# Case Study: A Helical Minibinder Against a Peptidyl-Prolyl Cis-Trans Isomerase

The target was a peptidyl-prolyl cis-trans isomerase from the PVC group.

Target sequence: MTLIDLETTDLSQLQAVLETDKGQMRIGFFPEKAPKTVFNFLKLAQDGFYDGLLFHRVIKDFMVQGGCPNGSGTGGPGYTIDAEFNDTEHRRGVISMARSQDPNSAGSQFFIVHADHAGHLDGKYTAFGQLVEGEETLDAIATIDCEYSSTGERSVPVQPVRLQAVRIQSLGSGGEACDGEPAPGAQESGEDAPGGEANKNQDGGSDE

Starting binder sequence: MDISEEELEEFLSNYPEEFIEKIIEVYKTGSFSSFTEEDMELYEELQENNPIFIFLLMEKNGIYIQ

Predicted structure:
Amino acid sequence: MTLIDLETTDLSQLQAVLETDKGQMRIGFFPEKAPKTVFNFLKLAQDGFYDGLLFHRVIKDFMVQGGCPNGSGTGGPGYTIDAEFNDTEHRRGVISMARSQDPNSAGSQFFIVHADHAGHLDGKYTAFGQLVEGEETLDAIATIDCEYSSTGERSVPVQPVRLQAVRIQSLGSGGEACDGEPAPGAQESGEDAPGGEANKNQDGGSDE
Amino acid sequence: MDISEEELEEFLSNYPEEFIEKIIEVYKTGSFSSFTEEDMELYEELQENNPIFIFLLMEKNGIYIQ
Repeated sequence: MTLIDLETTDLSQLQAVLETDKGQMRIGFFPEKAPKTVFNFLKLAQDGFYDGLLFHRVIKDFMVQGGCPNGSGTGGPGYTIDAEFNDTEHRRGVISMARSQDPNSAGSQFFIVHADHAGHLDGKYTAFGQLVEGEETLDAIATIDCEYSSTGERSVPVQPVRLQAVRIQSLGSGGEACDGEPAPGAQESGEDAPGGEANKNQDGGSDE
Repeated sequence: MDISEEELEEFLSNYPEEFIEKIIEVYKTGSFSSFTEEDMELYEELQENNPIFIFLLMEKNGIYIQ
């Protein structure tokens, strides 16, 4: 698995492959419209934050939502990012950030639009990318049987659907552009720091 | 397609105001205790056929995609 230096890479040249229990979805990004949001999503993905999380809220003909570390809709990465509202219309396949009443409350949770056009969301949620392949996977997730949530919404998948992993790929510019930066060999690293590791282990950053 | 506030209000006018208030109560409390069997049938049809309108009603009442 090759790490990409997100700080120095043109993010418009990157795509994410969401590997799910129902197949794969490939997402392209709009860093010119939502630069901090795209960076945040890609960083969380590369850190393994999304690995094994559920699509915990699914509404056919509206959207599928994931990225909550505890699977309840209440979790996030321990920080928020400011809104980057833009002119992207929330049409089928657009990926956008969930948020609370505070527009500057997005963290890790995202949704992918399943409606033809969820136009009421336009300008009110940060759209940051677009499905470029895997519409059949989106449909398979969106049409799973759901039961009522604790808030009375019919949106909880009866059988869990996992986002197994998110792989980041470069579109390539020729040669080896997809390799990412050379690891600095001195990874601060993933060696088992003896003792001084403060009784926590070295699992990778957002790994809980 | 954008759904205007007028379109939302027109859609909701097809339902008793008491029923709409019960939906809002369910979203705030998680409880269906005020629903009759008829209320539940209407709600299930609304969830199946018009989920975007339910979401717009919730957003108007301060409940967002969280």

All structures and binding outcomes below were computed from predicted interfaces; none has been measured.

## 1. G30A and E59N

Two binder substitutions were made together. In the starting design, Gly30, in a loop, lay loosely against the target's Ser150 and Thr151. Glu59, on helix 4, formed a salt bridge with the target's Lys124 and a hydrogen bond to its Tyr125.

Had the binder taken on G30A and E59N, the predicted result would have been a loss of binding, so the starting design remained the incumbent. The variant's contacts could not be modelled reliably. Asparagine is uncharged and could not have kept the salt bridge, which may have contributed.

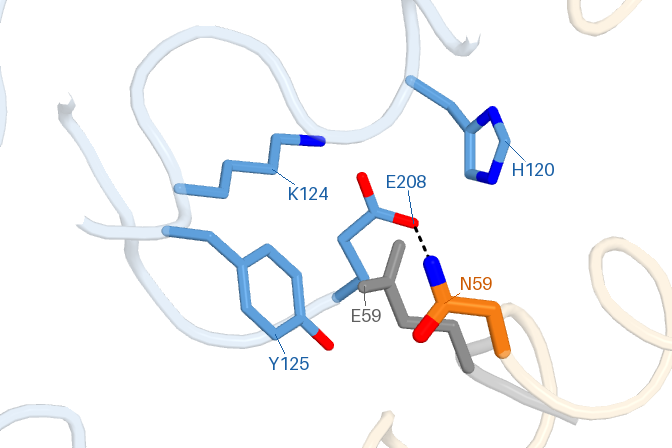
Close-up of E59N near the target's Lys124 and Tyr125, with the old side chain in gray, the new one in orange and the target's residues in blue. The close-ups each come from a single predicted structure, whose polar contacts are dashed; the text counts only contacts that most of the models share.

## 2. Q47I, F55L and E59K

Gln47, on helix 3, hydrogen-bonded to the backbone of the target's Arg154 and lay against that residue. Phe55, on helix 4, packed against the target's Phe62 and Leu121. Glu59 again faced Lys124 and Tyr125.

With Q47I, F55L and E59K, the binder appeared in the predictions to hold the target less tightly, and the starting design stayed the incumbent. No trustworthy arrangement of the new side chains emerged. E59K would have set a positive charge near the positive Lys124, a plausible source of repulsion, but the three effects cannot be separated.

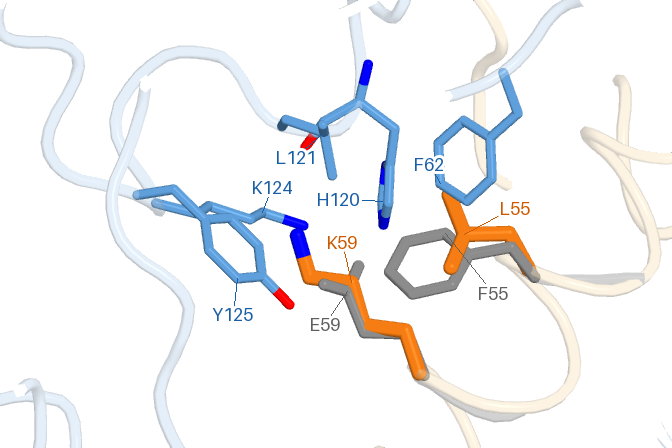
Close-up of F55L and E59K, laid onto the earlier design's pose, near the target's Phe62, Leu121 and Lys124.

## 3. D2T, E48V and F55Y

Asp2, near the binder's start, made only slight contact with the target's His117 and Gly119. Glu48, on helix 3, formed a salt bridge with the target's Arg154. Phe55 still packed against Phe62 and Leu121.

Once D2T, E48V and F55Y were adopted, the binder was predicted to bind more loosely; the incumbent was unchanged. The new contacts could not be resolved with confidence. Valine has no charge with which to pair with Arg154, so losing that salt bridge may have mattered, though the trial did not isolate it.

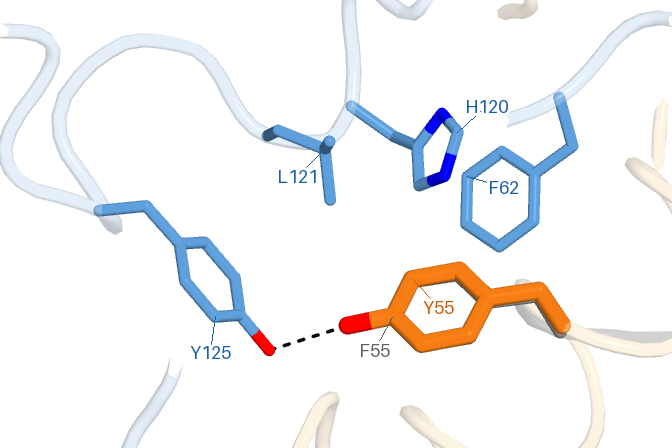
Close-up of F55Y near the target's Phe62, His120 and Leu121.

## 4. M1N

Met1, the binder's first residue, made only glancing contact with the target's His117 and Gly119.

M1N left the predicted hold of the binder on the target, versus the incumbent, about as it was, and the starting design was kept. The position of Asn1 could not be modelled dependably. A residue that contributed so little contact probably had little to lose.

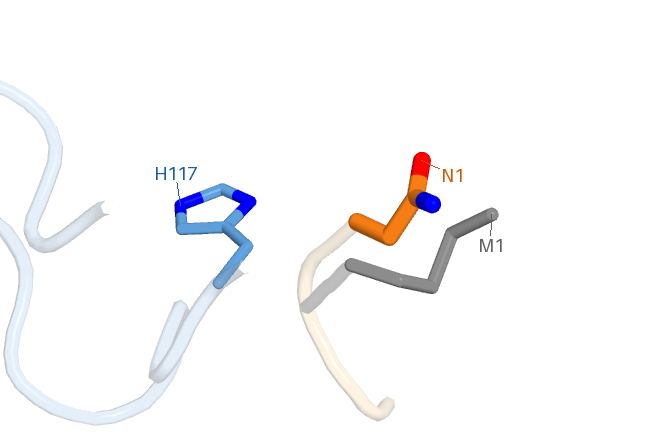
Close-up of M1N near the target's His117.

## 5. E59M

This substitution tested position 59 alone, replacing the glutamate that paired with the target's Lys124 and hydrogen-bonded to its Tyr125.

The predicted change in binding for E59M was none of note, and Glu59 stayed in the incumbent. Met59 packed against Tyr125 but had no salt bridge. Its long, nonpolar side chain may have made up in packing for what was lost in charge.

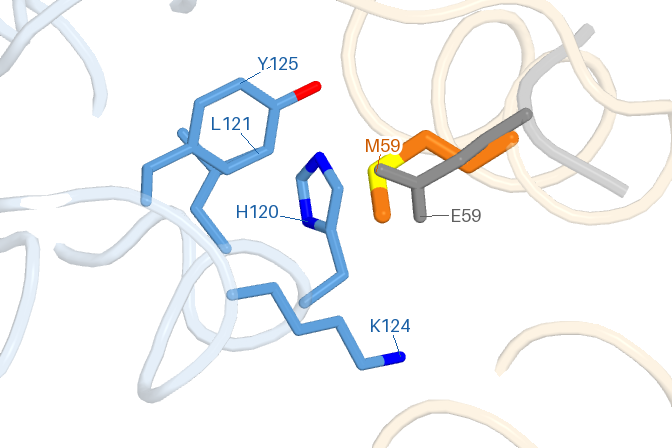
Close-up of E59M near the target's Lys124 and Tyr125.

## 6. G30N and F32I

Both substitutions fell in the loop after helix 2. Gly30 had only light contact with the target's Ser150 and Thr151, while Phe32 packed against its Tyr148 and Gly152.

Had the binder taken on G30N and F32I, the predicted result would have been a large improvement in binding. Both were carried forward in a new incumbent. Asn30 hydrogen-bonded to Ser150; Ile32 packed against Thr151 and paired backbone to backbone with Ser150. The binder's Val26 and Tyr27 now packed against Thr151 as well, and Tyr43 hydrogen-bonded to that residue's backbone. Asparagine supplies a polar side chain that glycine lacks, which may have helped, but the pair was not separated.

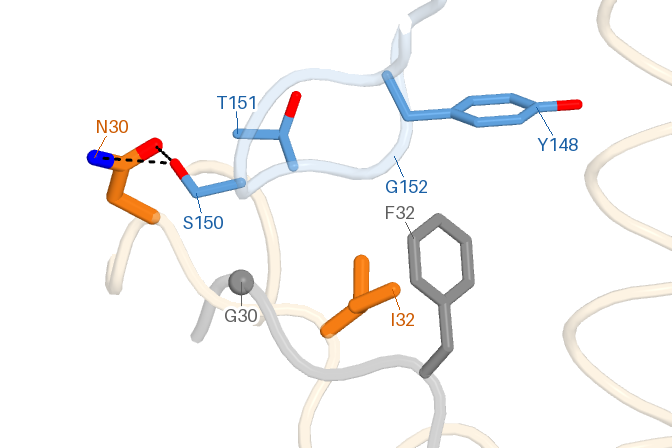
Close-up of G30N and F32I near the target's Tyr148, Ser150, Thr151 and Gly152.

## 7. M1N, F55S and Q66I

Met1 barely met the target's His117, and Phe55 packed against its Ile59 and Phe62. Gln66, the binder's last residue, bonded through its backbone to the target's Gln65 and lay against Arg99 and Ser100.

With M1N, F55S and Q66I, the binder appeared in the predictions to bind more tightly, and all three entered the incumbent. The binder shifted in its modelled position. Ser55 packed against Phe62 and His120 and hydrogen-bonded to His120; Ile66 reached Phe62, Ala98, Phe111, Leu121 and Tyr125. Asn1 made only faint contact with Asp116. Serine's polarity may suit the place beside His120, but the credit belongs to the trio.

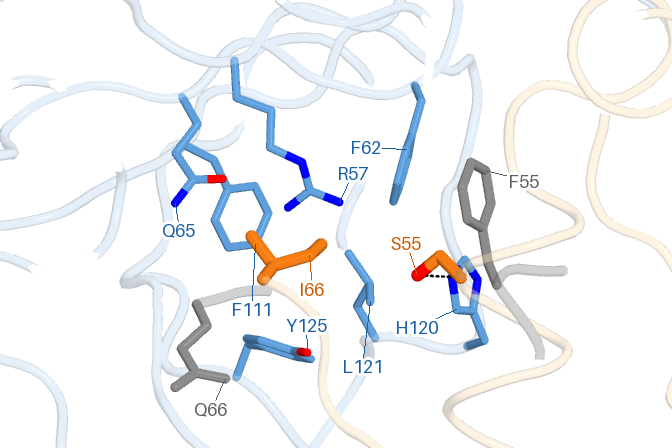
Close-up of F55S and Q66I near the target's Phe62, Phe111, His120 and Tyr125.

## 8. Y27F and S55V

Tyr27, on helix 2, packed against the target's Thr151 and hydrogen-bonded to its Glu153. Ser55 packed against Phe62 and His120, with a hydrogen bond to His120.

Once Y27F and S55V were adopted, the binder was predicted to bind much more loosely, and the incumbent stood. The variant's contacts were too uncertain to describe. Both substitutions removed a side-chain hydroxyl, so lost hydrogen bonding is a reasonable suspect, at one site or both.

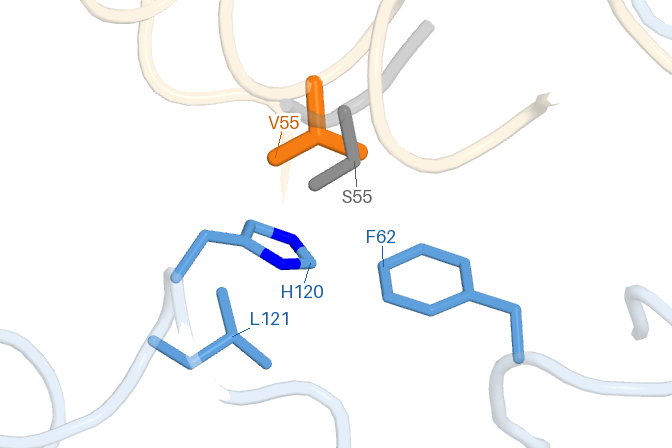
Close-up of S55V near the target's Phe62, His120 and Leu121.

## 9. F11D, I52S and G62S

Phe11, on helix 1, had no steady contact with the target. Ile52, on helix 4, packed against the target's Phe62 and His120. Gly62, in a loop, lightly touched its Gln101.

F11D, I52S and G62S left the predicted hold on the target looser than the incumbent's, and none was kept. Ser52 had only slight contact with Asp61, Phe62 and His120, while positions 11 and 62 met the target much as before. Serine is smaller and less greasy than isoleucine, which probably weakened the packing, though the three changes were not tested apart.

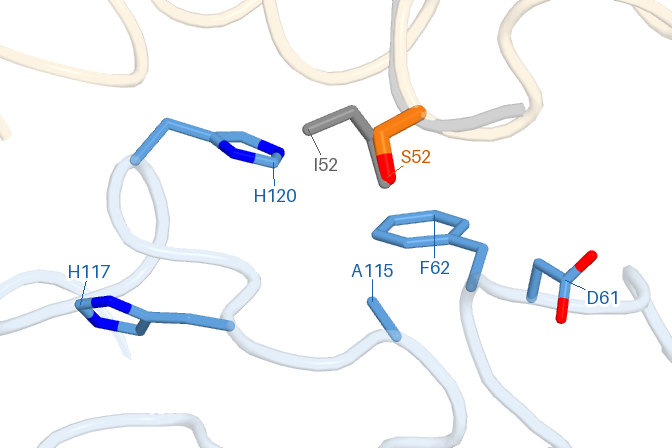
Close-up of I52S near the target's Asp61, Phe62 and His120.

## 10. I23V, E44D and L56M

Ile23, on helix 2, had no steady contact with the target. Glu44, on helix 3, hydrogen-bonded to and packed against the target's Tyr148. Leu56, on helix 4, packed against its His120.

The predicted change in binding for I23V, E44D and L56M was an increase, and all three were carried forward. Yet the listed contacts were the same before and after: Asp44 kept both interactions with Tyr148, and Met56 still packed against His120. The contacts therefore do not explain the gain.

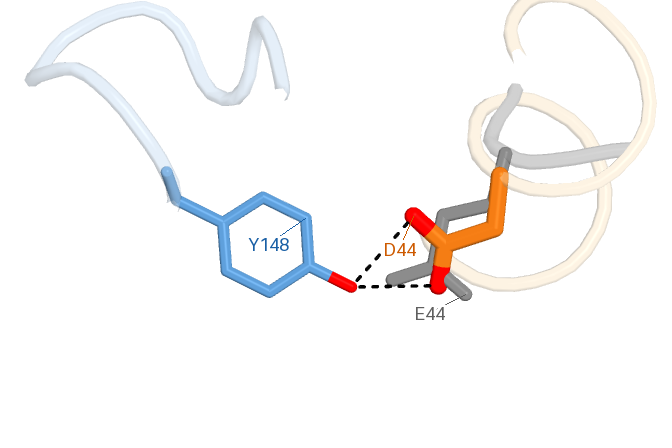
Close-up of E44D near the target's Tyr148.

## 11. V26Y, Y43Q and D44M

These substitutions fell on helices 2 and 3. Val26 packed against the target's Thr151, Tyr43 against its Gly152, and Asp44 both packed against and hydrogen-bonded to its Tyr148.

Had the binder taken on V26Y, Y43Q and D44M, the predicted result would have been a large loss of binding; the incumbent held. Tyr26 added a hydrogen bond to Thr151, and Gln43 still packed against Gly152. Met44 packed against Tyr148 and Gly152 but could not replace the hydrogen bond made by the charged aspartate, one possible reason for the loss.

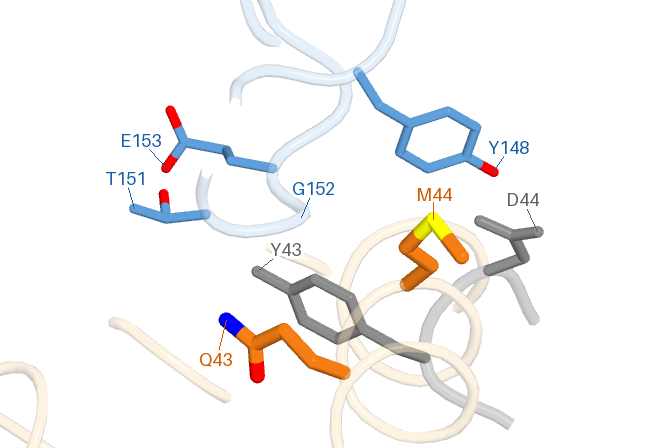
Close-up of Y43Q and D44M near the target's Tyr148 and Gly152.

## 12. D2L, I52R and M56F

Asp2 now hydrogen-bonded to the target's His117. Ile52 packed against Phe62 and His120, and Met56 against His120.

With D2L, I52R and M56F, the binder appeared in the predictions to bind less tightly, and the incumbent was retained. Leu2 packed against His117 without the hydrogen bond. Arg52 packed against Phe62 and Ala115 and hydrogen-bonded to the backbone of His117; Phe56 still met His120. A charged side chain may be a poor replacement for isoleucine beside Phe62, although the trial does not single it out.

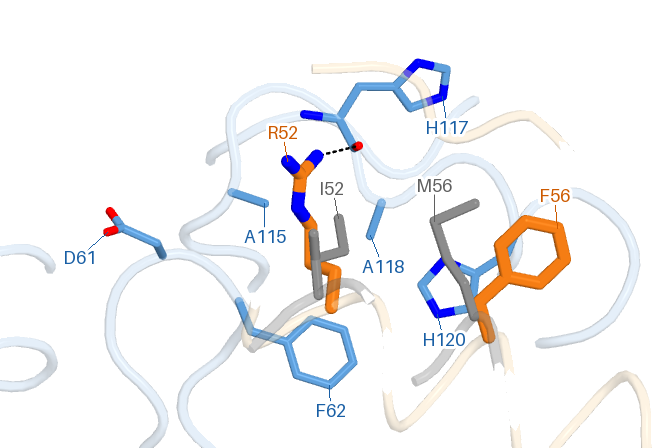
Close-up of I52R and M56F near the target's Phe62, Ala115, His117 and His120.

## 13. Y27W and N30A

Tyr27 hydrogen-bonded to the target's Glu153, while Asn30 now only grazed its Thr151.

Once Y27W and N30A were adopted, the binder was predicted to bind about as before, and neither was kept. Trp27 had no steady contact with the target, and Ala30 lay lightly against Ser150 and Thr151. Elsewhere, Glu59 exchanged its salt bridge with Lys124 for a hydrogen bond to Tyr125. Gains and losses may have roughly balanced.

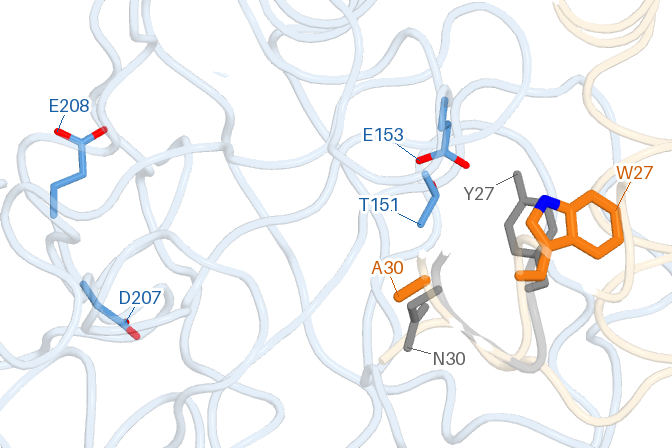
Close-up of Y27W and N30A near the target's Thr151 and Glu153.

## 14. I66M

Ile66 packed against the target's Phe62, Ala98, Phe111, Leu121 and Tyr125, and paired backbone to backbone with its Arg99.

I66M left the predicted hold on the target, versus the incumbent, about as it was, so Ile66 remained. Met66 kept the Arg99 pairing and packed against Phe62, Met63, Phe111 and Tyr125. One nonpolar side chain had replaced another, which probably explains the small effect.

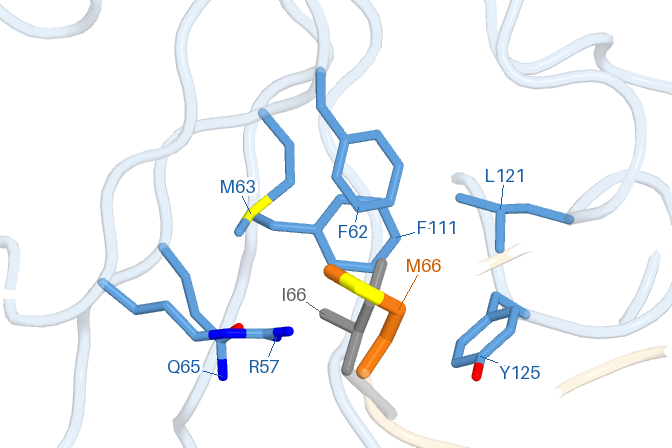
Close-up of I66M near the target's Phe62, Met63, Phe111 and Tyr125.

## 15. I66Q

The same isoleucine, with its nonpolar contacts and its backbone pairing to Arg99, was replaced by glutamine.

The predicted change in binding for I66Q was an increase, and the substitution was carried forward. Gln66 bonded through its backbone to the target's Gln65 and packed against Arg99 and Ser100. The binder's Ile32 regained its backbone pairing with Ser150. A polar side chain may be better suited to the surroundings of Arg99 and Ser100; the earlier gain with Q66I had come alongside two other substitutions.

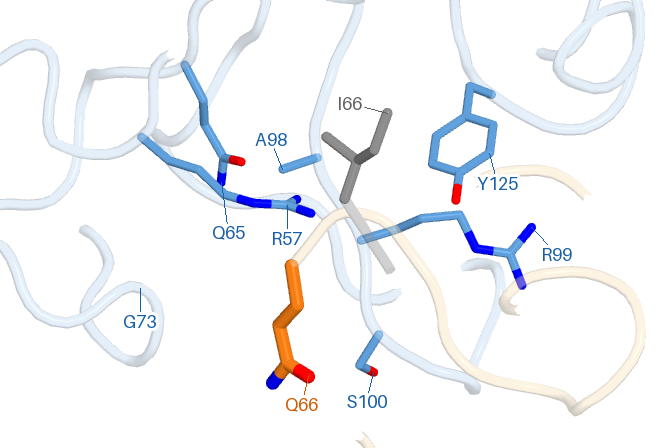
Close-up of I66Q near the target's Gln65, Arg99 and Ser100.

## 16. E59M

Position 59 was tested alone again, in the changed background. Glu59 now packed against the target's Leu121 and Tyr125 and hydrogen-bonded to Tyr125.

Had the binder taken on E59M, the predicted result would have been no clear change in binding, and Glu59 was kept. Met59 packed against His120, Lys124 and Tyr125. As before, nonpolar packing may have offset the lost polar contact.

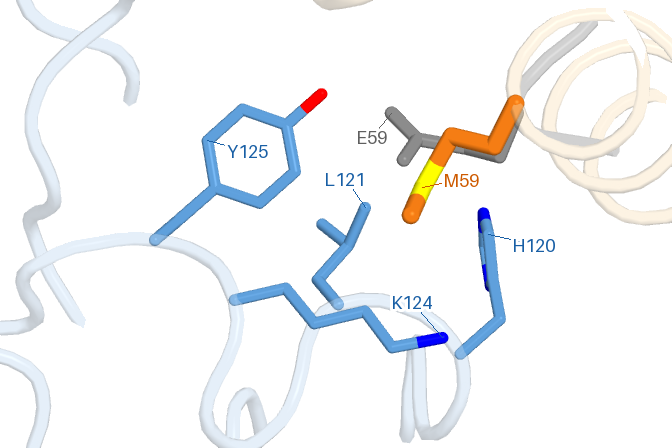
Close-up of E59M near the target's His120, Lys124 and Tyr125.

## The final design

The best design overall was the one reached with I66Q, predicted to bind far better than the starting design. It differed from the start by M1N, I23V, G30N, F32I, E44D, F55S and L56M; position 66 had returned to glutamine.

Final binder sequence: NDISEEELEEFLSNYPEEFIEKVIEVYKTNSISSFTEEDMELYDELQENNPIFISMLMEKNGIYIQ

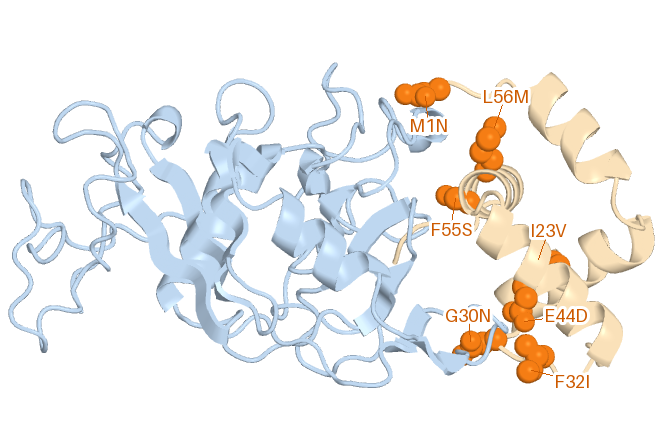
The whole final complex, with the target in pale blue, the binder in pale orange and the side chains that differ from the start as orange spheres.

## What this target wants from a binder

The predictions favor a binder that meets the target's Ser150–Glu153 stretch with a polar residue at position 30 and a compact nonpolar one at 32. That pair brought a large predicted gain together, though alanine at 30 was later tolerated alongside Y27W. Around Tyr148, an acidic residue at 44 is favored; methionine there came with a large predicted loss, in company with two other changes.

Against Phe62 and His120, the predictions favor isoleucine at 52, since variants with serine or arginine did worse, and serine at 55, where valine belonged to a much weaker pair. At 66, glutamine was favored over isoleucine in a direct test. Position 59 is more forgiving: methionine matched glutamate twice, while asparagine and lysine appeared only in weaker combinations. Tyr64 and Ile65, which pack against the target around Tyr125, were never varied, so their importance is presumed.

What the predictions advise against, with the doubt that grouped changes leave, is losing polar partners at 2, 47 and 48, and placing charge or a small polar residue at 52. Nor should a longer list of contacts be taken as a sign of tighter predicted binding.